# A minibinder on the strands of a Big-1 domain-containing protein

The binder covers several strands of its target, a Big-1 domain-containing protein from Leifsonia sp. Root227, along with nearby loops and a stretch of helix. This surface offers backbone groups for hydrogen bonding, aromatic and aliphatic side chains, and scattered charges.

Target sequence: MQLLDRFDNPVSGITVHISADPAVRLVGSQTTGDDGVLRAGFTSVQAGAHRIHVTWKGIELWEDVARFRPGVPDGSRSTLTISPDVLRYEEQGFYLVQAKVTDANGNPVAGAHVHFTPSPRFLLTTGQAITDADGSATTTAVAALSHTHDVSAVVDESTIGSVTIEVVDPHDM

Starting binder, 63 residues: MKKLLYKTRREYYDDDDDDFDDYDAPLEIKFFKEDDELYALNIVRVREGEDIKEFIYKYKLEE

Predicted complex (target, then binder):
């Protein structure tokens, strides 16, 4: 701010050209105002690194890789799975419960806190986990008896959903 | 052409300055004349963890 005040001969009406990936959106103006200043910014619906070029009459004024973070976790865009996920026999041992957390635009969200709530007699190794770089948080479950079991999950306060499995005793088939 | 004028570090933009947080990658360029030549001053602000680094580039525009 203070450095810009040192240059008192502003030029208004200059329009720059911006080139970037389609997910990148310009906010603000591409044209200088009366103070000679172009104020703008970039956002992206895709997280990660995106290259942005700003040019004027073929002169490259700005070229860099901007890094965009995922948005807040969105349970309705996140998924919950259990493996194996169909009729199972008690002898199969354990079940892997996985939440895949994304924001509203499908970007994986790392470092999110997932809370798992099992039905009674479906024993989890942990009731909570933190998502990794791929947006994944996992726990394991053991069925204490032949029954229909379920696990539900939330991320922060946003509901992801629930999964259900049926565990049978092969003697009863 | 391009000349780096300043490289600064700001700690905690959370204190009382929230202009940087309006955009994921903010862009600020001032065009001005000096000695009948056109220049651009490009201020680039980059978030690195809890720090914000500020780079100021001066370009002599030959058109």
């Amino acid at each position: 701010m203070q450095l810009l005040d040192r240059f008192d001969n502003p030029v208004s009406g200059i329009t720059v050209h911006i080139s970037a990936d389609p997910a990148v959106r310009l906010v603000g103006s591409q044209t200088t105002g009366d103070d000679g200043v172009l104020r703008a910014g970039f956002t992206s619906v895709q997280a990660g690194a995106h290259r942005i070029h700003v040019t004027w009459k073929g002169i490259e004024l700005w070229e860099d890789v901007a890094r965009f973070r995922p948005g807040v976790p969105d349970g309705s865009r996140s998924t919950l799975t259990i493996s194996p996920d169909v009729l199972r026999y008690e002898e199969q041992g354990f079940y892997l419960v996985q939440a895949k957390v994304t924001d509203a635009n499908g970007n994986p969200v790392a470092g999110a806190h997932v809370h798992f709530t099992p039905s009674p007699r479906f024993l989890l190794t942990t009731g909570q986990a933190i998502t990794d770089a791929d947006g994944s948080a996992t726990t394991t479950a053991v069925a204490a008896l032949s029954h229909t079991h379920d696990v539900s999950a939330v991320v922060d306060e946003s509901t992801i959903g629930s999964v259900t499995i049926e565990v049978v005793d092969p003697h009863d088939m | 052409m391009k000349k780096l004028l300043y490289k600064t570090r700001r700690e905690y933009y959370d204190d009382d300055d929230d202009d940087f947080d309006d955009y994921d990658a903010p862009l600020e360029i001032k065009f001005f004349k000096e000695d009948d030549e056109l220049y651009a001053l490009n201020i680039v602000r980059v978030r690195e963890g809890e720090d914000i680094k500020e780079f100021i580039y001066k370009y002599k525009l030959e058109e």

All structures and effects on binding here are computed, not measured. Each mutant is compared with the best design so far, called the reference.

At the start, the binder's second strand forms backbone hydrogen bonds with target residues including G36, L38 and F42. Its third and fourth strands add mostly hydrophobic contacts.

## The third strand

E48R reverses the charge of a binder residue that has no steady contact with the target. When binding is modelled, the edit neither helps nor hurts. The arginine finds no lasting partner either, which may explain the indifference, and the starting design remains the reference.

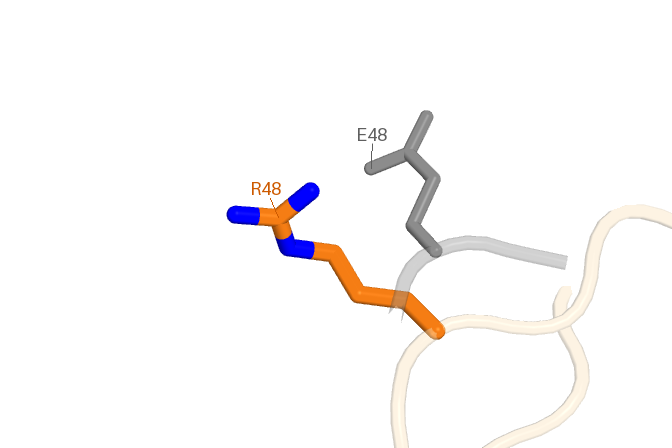
E48R, with no target residue near enough to draw; close-ups show the old side chain in gray, the new in orange and target residues in blue. Each close-up shows one of several predicted models, with close polar atoms joined by dashes; some don't hold up in repeat predictions, and the text doesn't count them.

V44P replaces a valine that rests against target W62. The prediction, in short, is far worse, and the edit is dropped. The mutant cannot be placed reliably on the target. Proline lacks an amide hydrogen and restricts the backbone, so it probably distorts the strand.

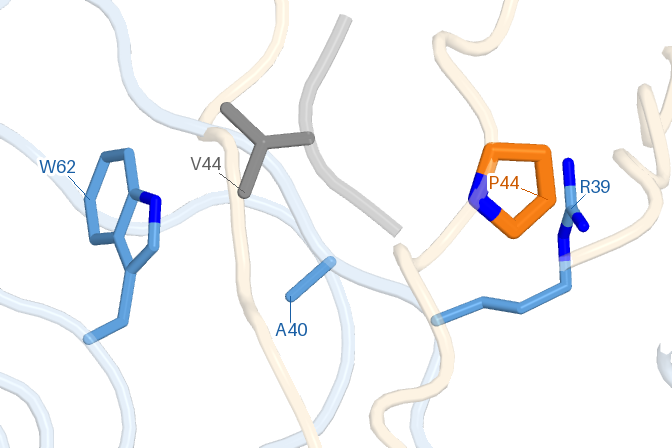
V44P laid onto the reference pose, with target R39, A40 and W62.

## The second strand and the binder's C-terminal half

E62W puts a large ring in place of a fourth-strand glutamate that grazes target I59. With this edit, the binder is predicted to bind far more weakly, so E62 stays. No dependable complex emerges. Added bulk or lost charge could be responsible, but the faint original contact does not settle it.

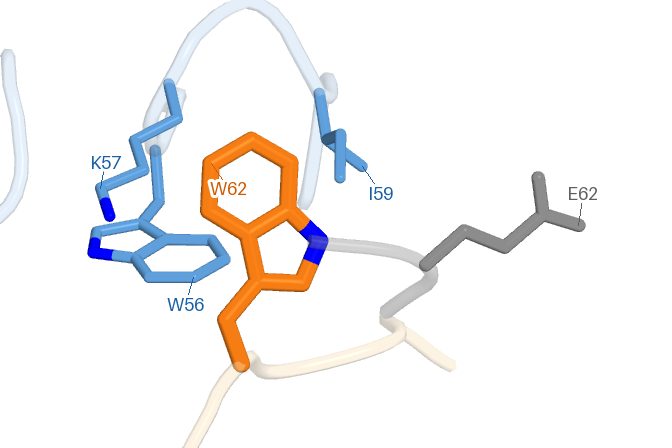
E62W laid onto the reference pose, with target W56, K57 and I59.

P26F/E28D/K30D alters the second strand. Binder P26 skims target A40 and G41, while binder E28 touches target L4 and V37 and forms a salt bridge with R39. Binder K30 lies against target L4, F7 and V37, hydrogen bonding to the backbone of the first two.

Together the edits hurt predicted binding badly, and none is kept. The binder's placement becomes uncertain. Aspartate may be too short to preserve the salt bridge, and it cannot donate lysine's hydrogen bonds, though no single edit can be blamed.

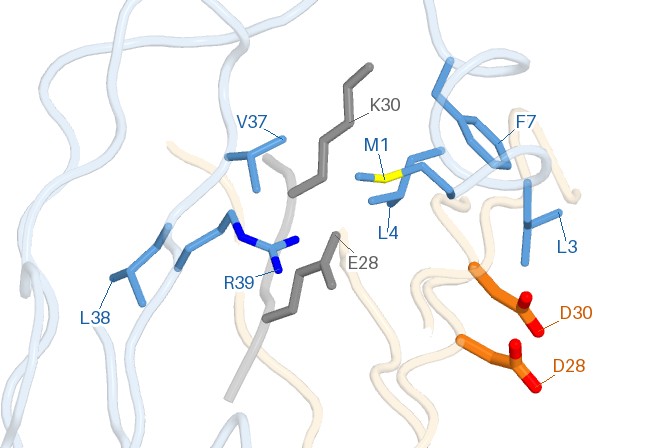
E28D and K30D laid onto the reference pose, with target residues including L4, F7, V37 and R39.

In N42D/R47E/E63G, the original asparagine bonds to the backbone of target L61 and touches W62. Binder R47 has no steady partner, and binder E63 brushes target W56 and K57. The computed verdict is much worse, and the reference stands. No clear binding arrangement remains. Losing the asparagine's hydrogen-bond donor could matter, as could adding negative charge against an acidic target, but the edits are not separated.

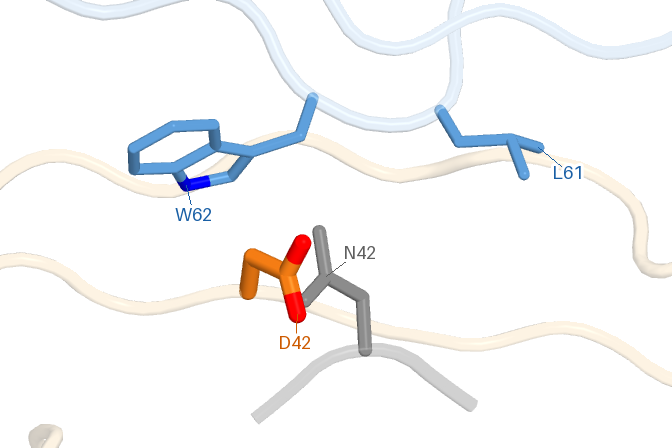
N42D laid onto the reference pose, with target L61 and W62.

Y59V shrinks a fourth-strand tyrosine that only just reaches target L61. Afterward, expected binding is far weaker, so the tyrosine is retained. The complex is no longer well defined. So light a contact hardly explains this, and the ring may instead support the binder's own fold.

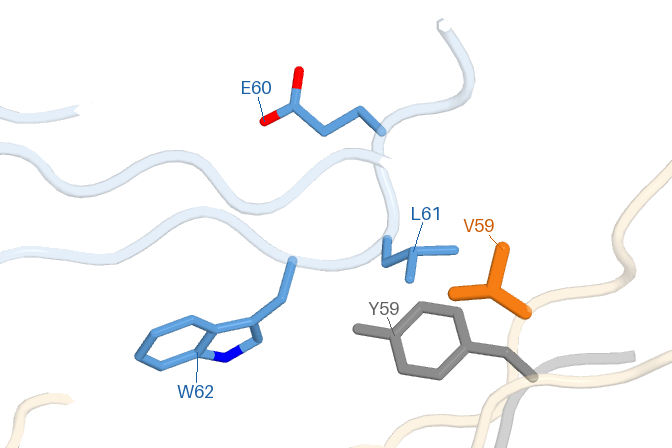
Y59V, with target E60, L61 and W62.

## The first strand and the surface around target A40

R10K exchanges one positive side chain for another at a first-strand position with no stable target contact. The edit helps modelled binding, and this mutant becomes the reference. Lysine makes no stable contact either, so the contacts do not explain the gain.

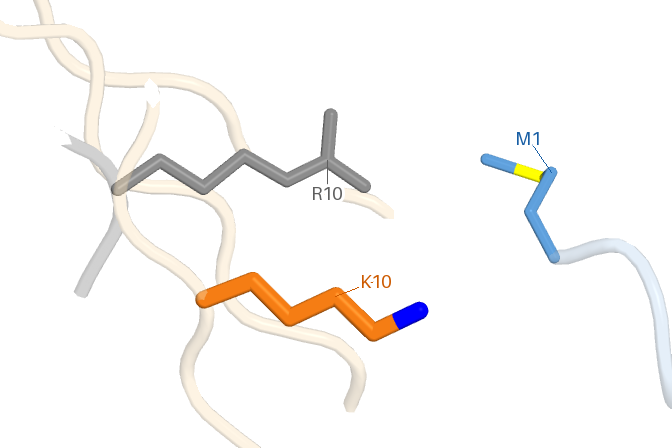
R10K, with the earlier binder laid onto the new pose and target M1 drawn.

P26Y replaces the second-strand proline, which lightly touches target A40, G41 and W62. In a word, the prediction is better, and P26Y joins R10K in the reference. The tyrosine rests on target A40, while binder Y23 gains target F42 and binder D24 gains target R69, including a hydrogen bond to its backbone. Binder L27 loses its packing against target A40 and F42, and binder L61 loses target L61. Removing proline may let the strand settle more naturally, or the added surface may help.

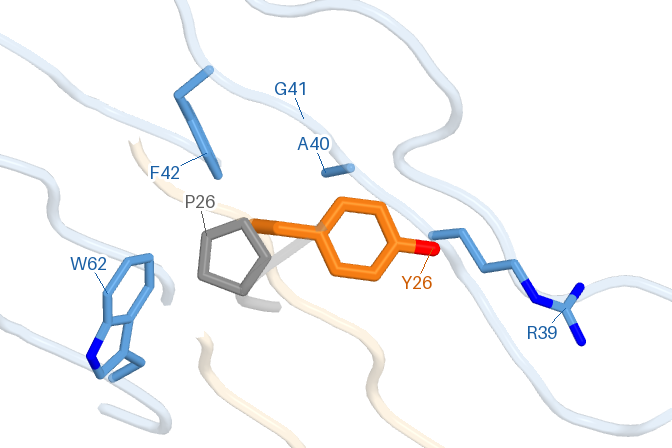
P26Y, with target R39, A40, G41, F42 and W62.

D21G removes the side chain of a binder helix residue whose backbone hydrogen bonds to target R69. The resulting binder is predicted to bind about as strongly as before, and the edit is not adopted. Glycine holds no persistent contact, suggesting that this bond is dispensable.

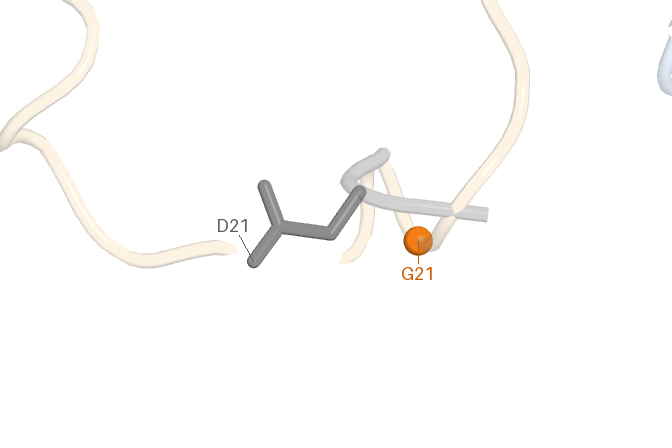
D21G, with no target residue near enough to draw.

L27K changes a leucine that sits against target V54 and W62 and pairs its backbone with target A40. The edit severely hurts computed binding and is discarded. The mutant has no trustworthy bound position, probably because burying a charge on this hydrophobic patch is costly.

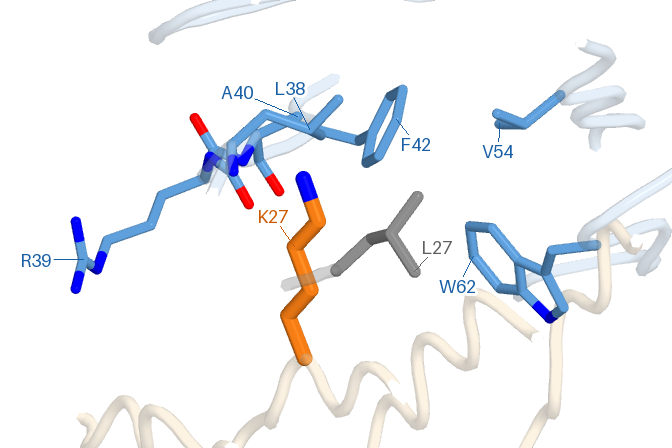
L27K laid onto the reference pose, with target residues including L38, F42, V54 and W62.

## Along the target's C-terminal stretch

Y59E puts an acid in place of the tyrosine that grazes target L61. Summed up, the prediction is far worse, and Y59 stays. Again no reliable complex forms. Repulsion from target E60 would not account for the valine result, so loss of the aromatic ring is the simpler inference.

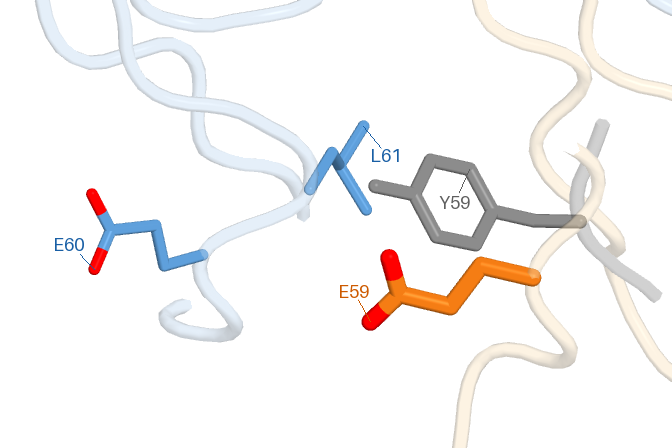
Y59E, with target E60 and L61.

Y6F/Y26I/E48R edits three binder strands. Of the old residues, only Y26 has a steady contact, with target A40. Following these edits, the binder is predicted to bind more strongly, and all three enter the reference.

Binder F6 has no lasting partner, and I26 only brushes target R39, A40 and F42. Binder R48 forms a salt bridge with target D64 and bonds to the backbone of V65. Nearby, binder V46 meets target A66, binder R47 pairs backbones with target R67, and the backbone of binder F20 bonds to target R69. Binder I29 and F31 lose contact with target L61.

A longer grip by the third strand plausibly explains the gain. However, E48R alone is neutral in the starting design, so the credit belongs to the combination.

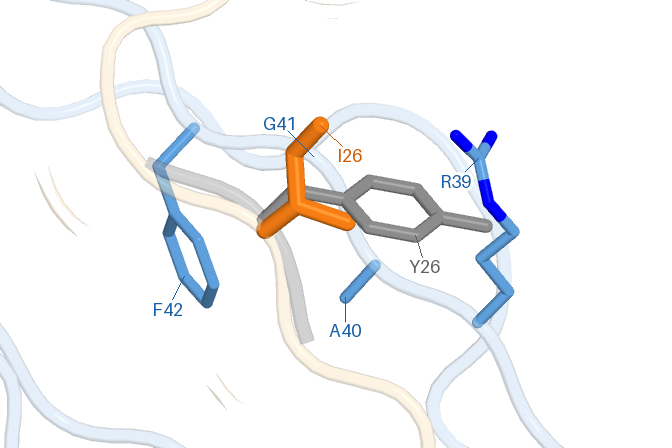
Y26I, with target R39, A40, G41 and F42.

N42I replaces the asparagine that hydrogen bonds to the backbone of target L61. Modelled binding is neither helped nor hurt, and N42 is kept. Isoleucine leans on that same leucine, and binder L41 gains target L4, so hydrophobic contact may offset the lost bond.

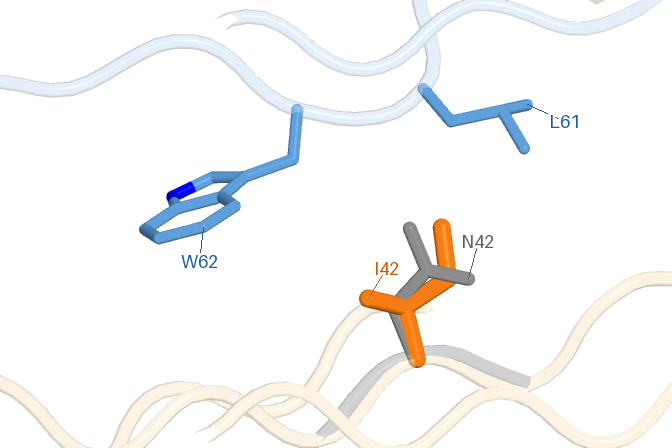
N42I, with target L61 and W62.

## The rims near target I59 and F7

K2D reverses the charge of a first-strand lysine that touches target I59 and bonds to the backbone of E60. The one-word prediction is worse, so K2 remains. Aspartate keeps neither contact, probably because it is short and cannot donate the bond. Binder Y59 gains a bond to the target L61 backbone and binder L61 meets target I59, but the third strand loses its packing on target A66 and its backbone pairing with R67.

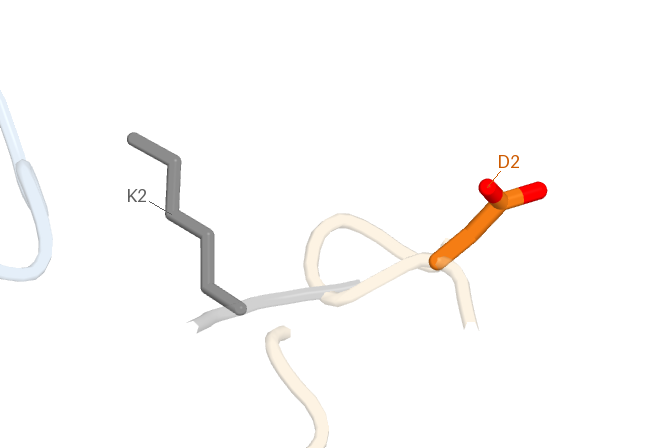
K2D, with the earlier binder laid onto the new pose and no target residue near enough to draw.

K58R changes a fourth-strand lysine that skims target F7. Expected binding afterward is about as strong as before, leaving the reference unchanged. Arginine keeps both the charge and the glancing contact, which likely explains the tie.

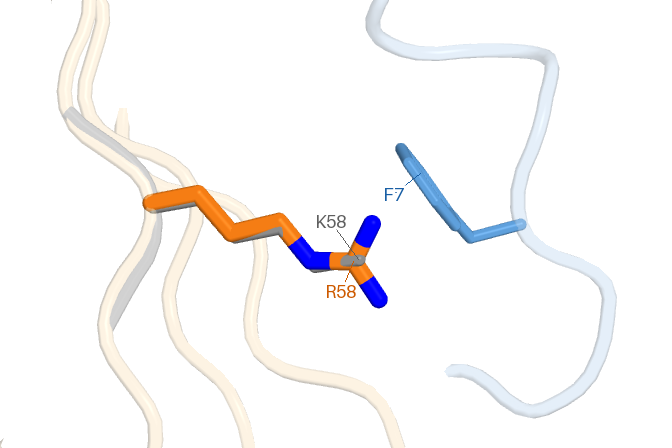
K58R, with target F7.

L61I reshapes a binder leucine that rests against target W56. The edit neither helps nor hurts predicted binding and is not carried forward. Isoleucine only grazes target W56, I59 and L61, and binder V46 loses target A66. This edge apparently tolerates looser packing.

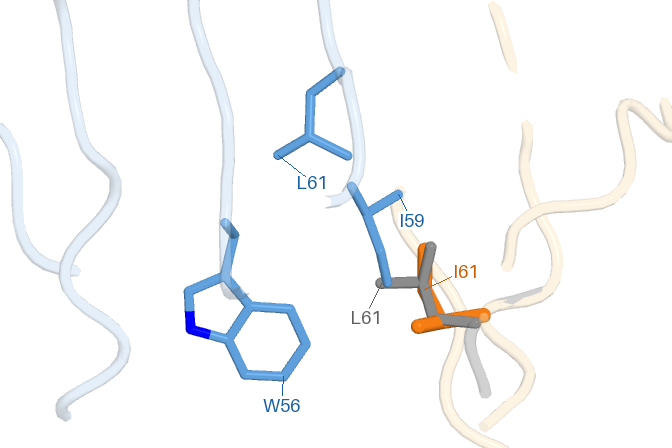
Binder L61I, with target W56, I59 and L61.

## The whole interface

The best design carries Y6F/R10K/P26I/E48R and is predicted to bind far better than the start, with a confidently modelled interface.

Final sequence: MKKLLFKTRKEYYDDDDDDFDDYDAILEIKFFKEDDELYALNIVRVRRGEDIKEFIYKYKLEE

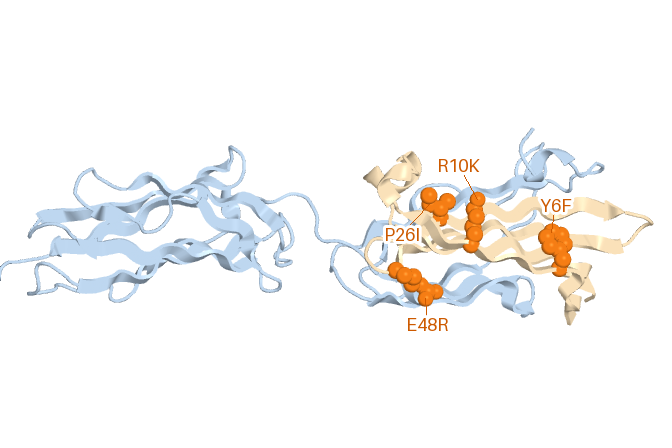
The final complex, with the target pale blue, the binder pale orange and side chains that differ from the start as orange spheres.

The predictions favor a binder whose second strand, from D24 to K33, pairs with the target backbone. Along it, the best design keeps hydrophobic L27 against target V54 and W62, and aromatic F31 against target I14, V16 and W56. Long charged side chains complete the strand, with E28 reaching target R39 and K30 reaching the backbone of target L4 and F7.

On the third strand, the favored design places valines 44 and 46 against target W62 and, alongside its companion edits, R48 against target D64. Binder position 42 accepts asparagine or isoleucine. Elsewhere in the binder, the predictions prefer lysine at 2 and 10, tyrosine at 59, and tyrosine or, in combination, isoleucine over proline at 26.

They disfavor proline at 44, lysine at 27, aspartate at 2, tryptophan at 62 and loss of the ring at 59. Aspartates at 28, 30 and 42 are also suspect, although that evidence comes only from combined edits.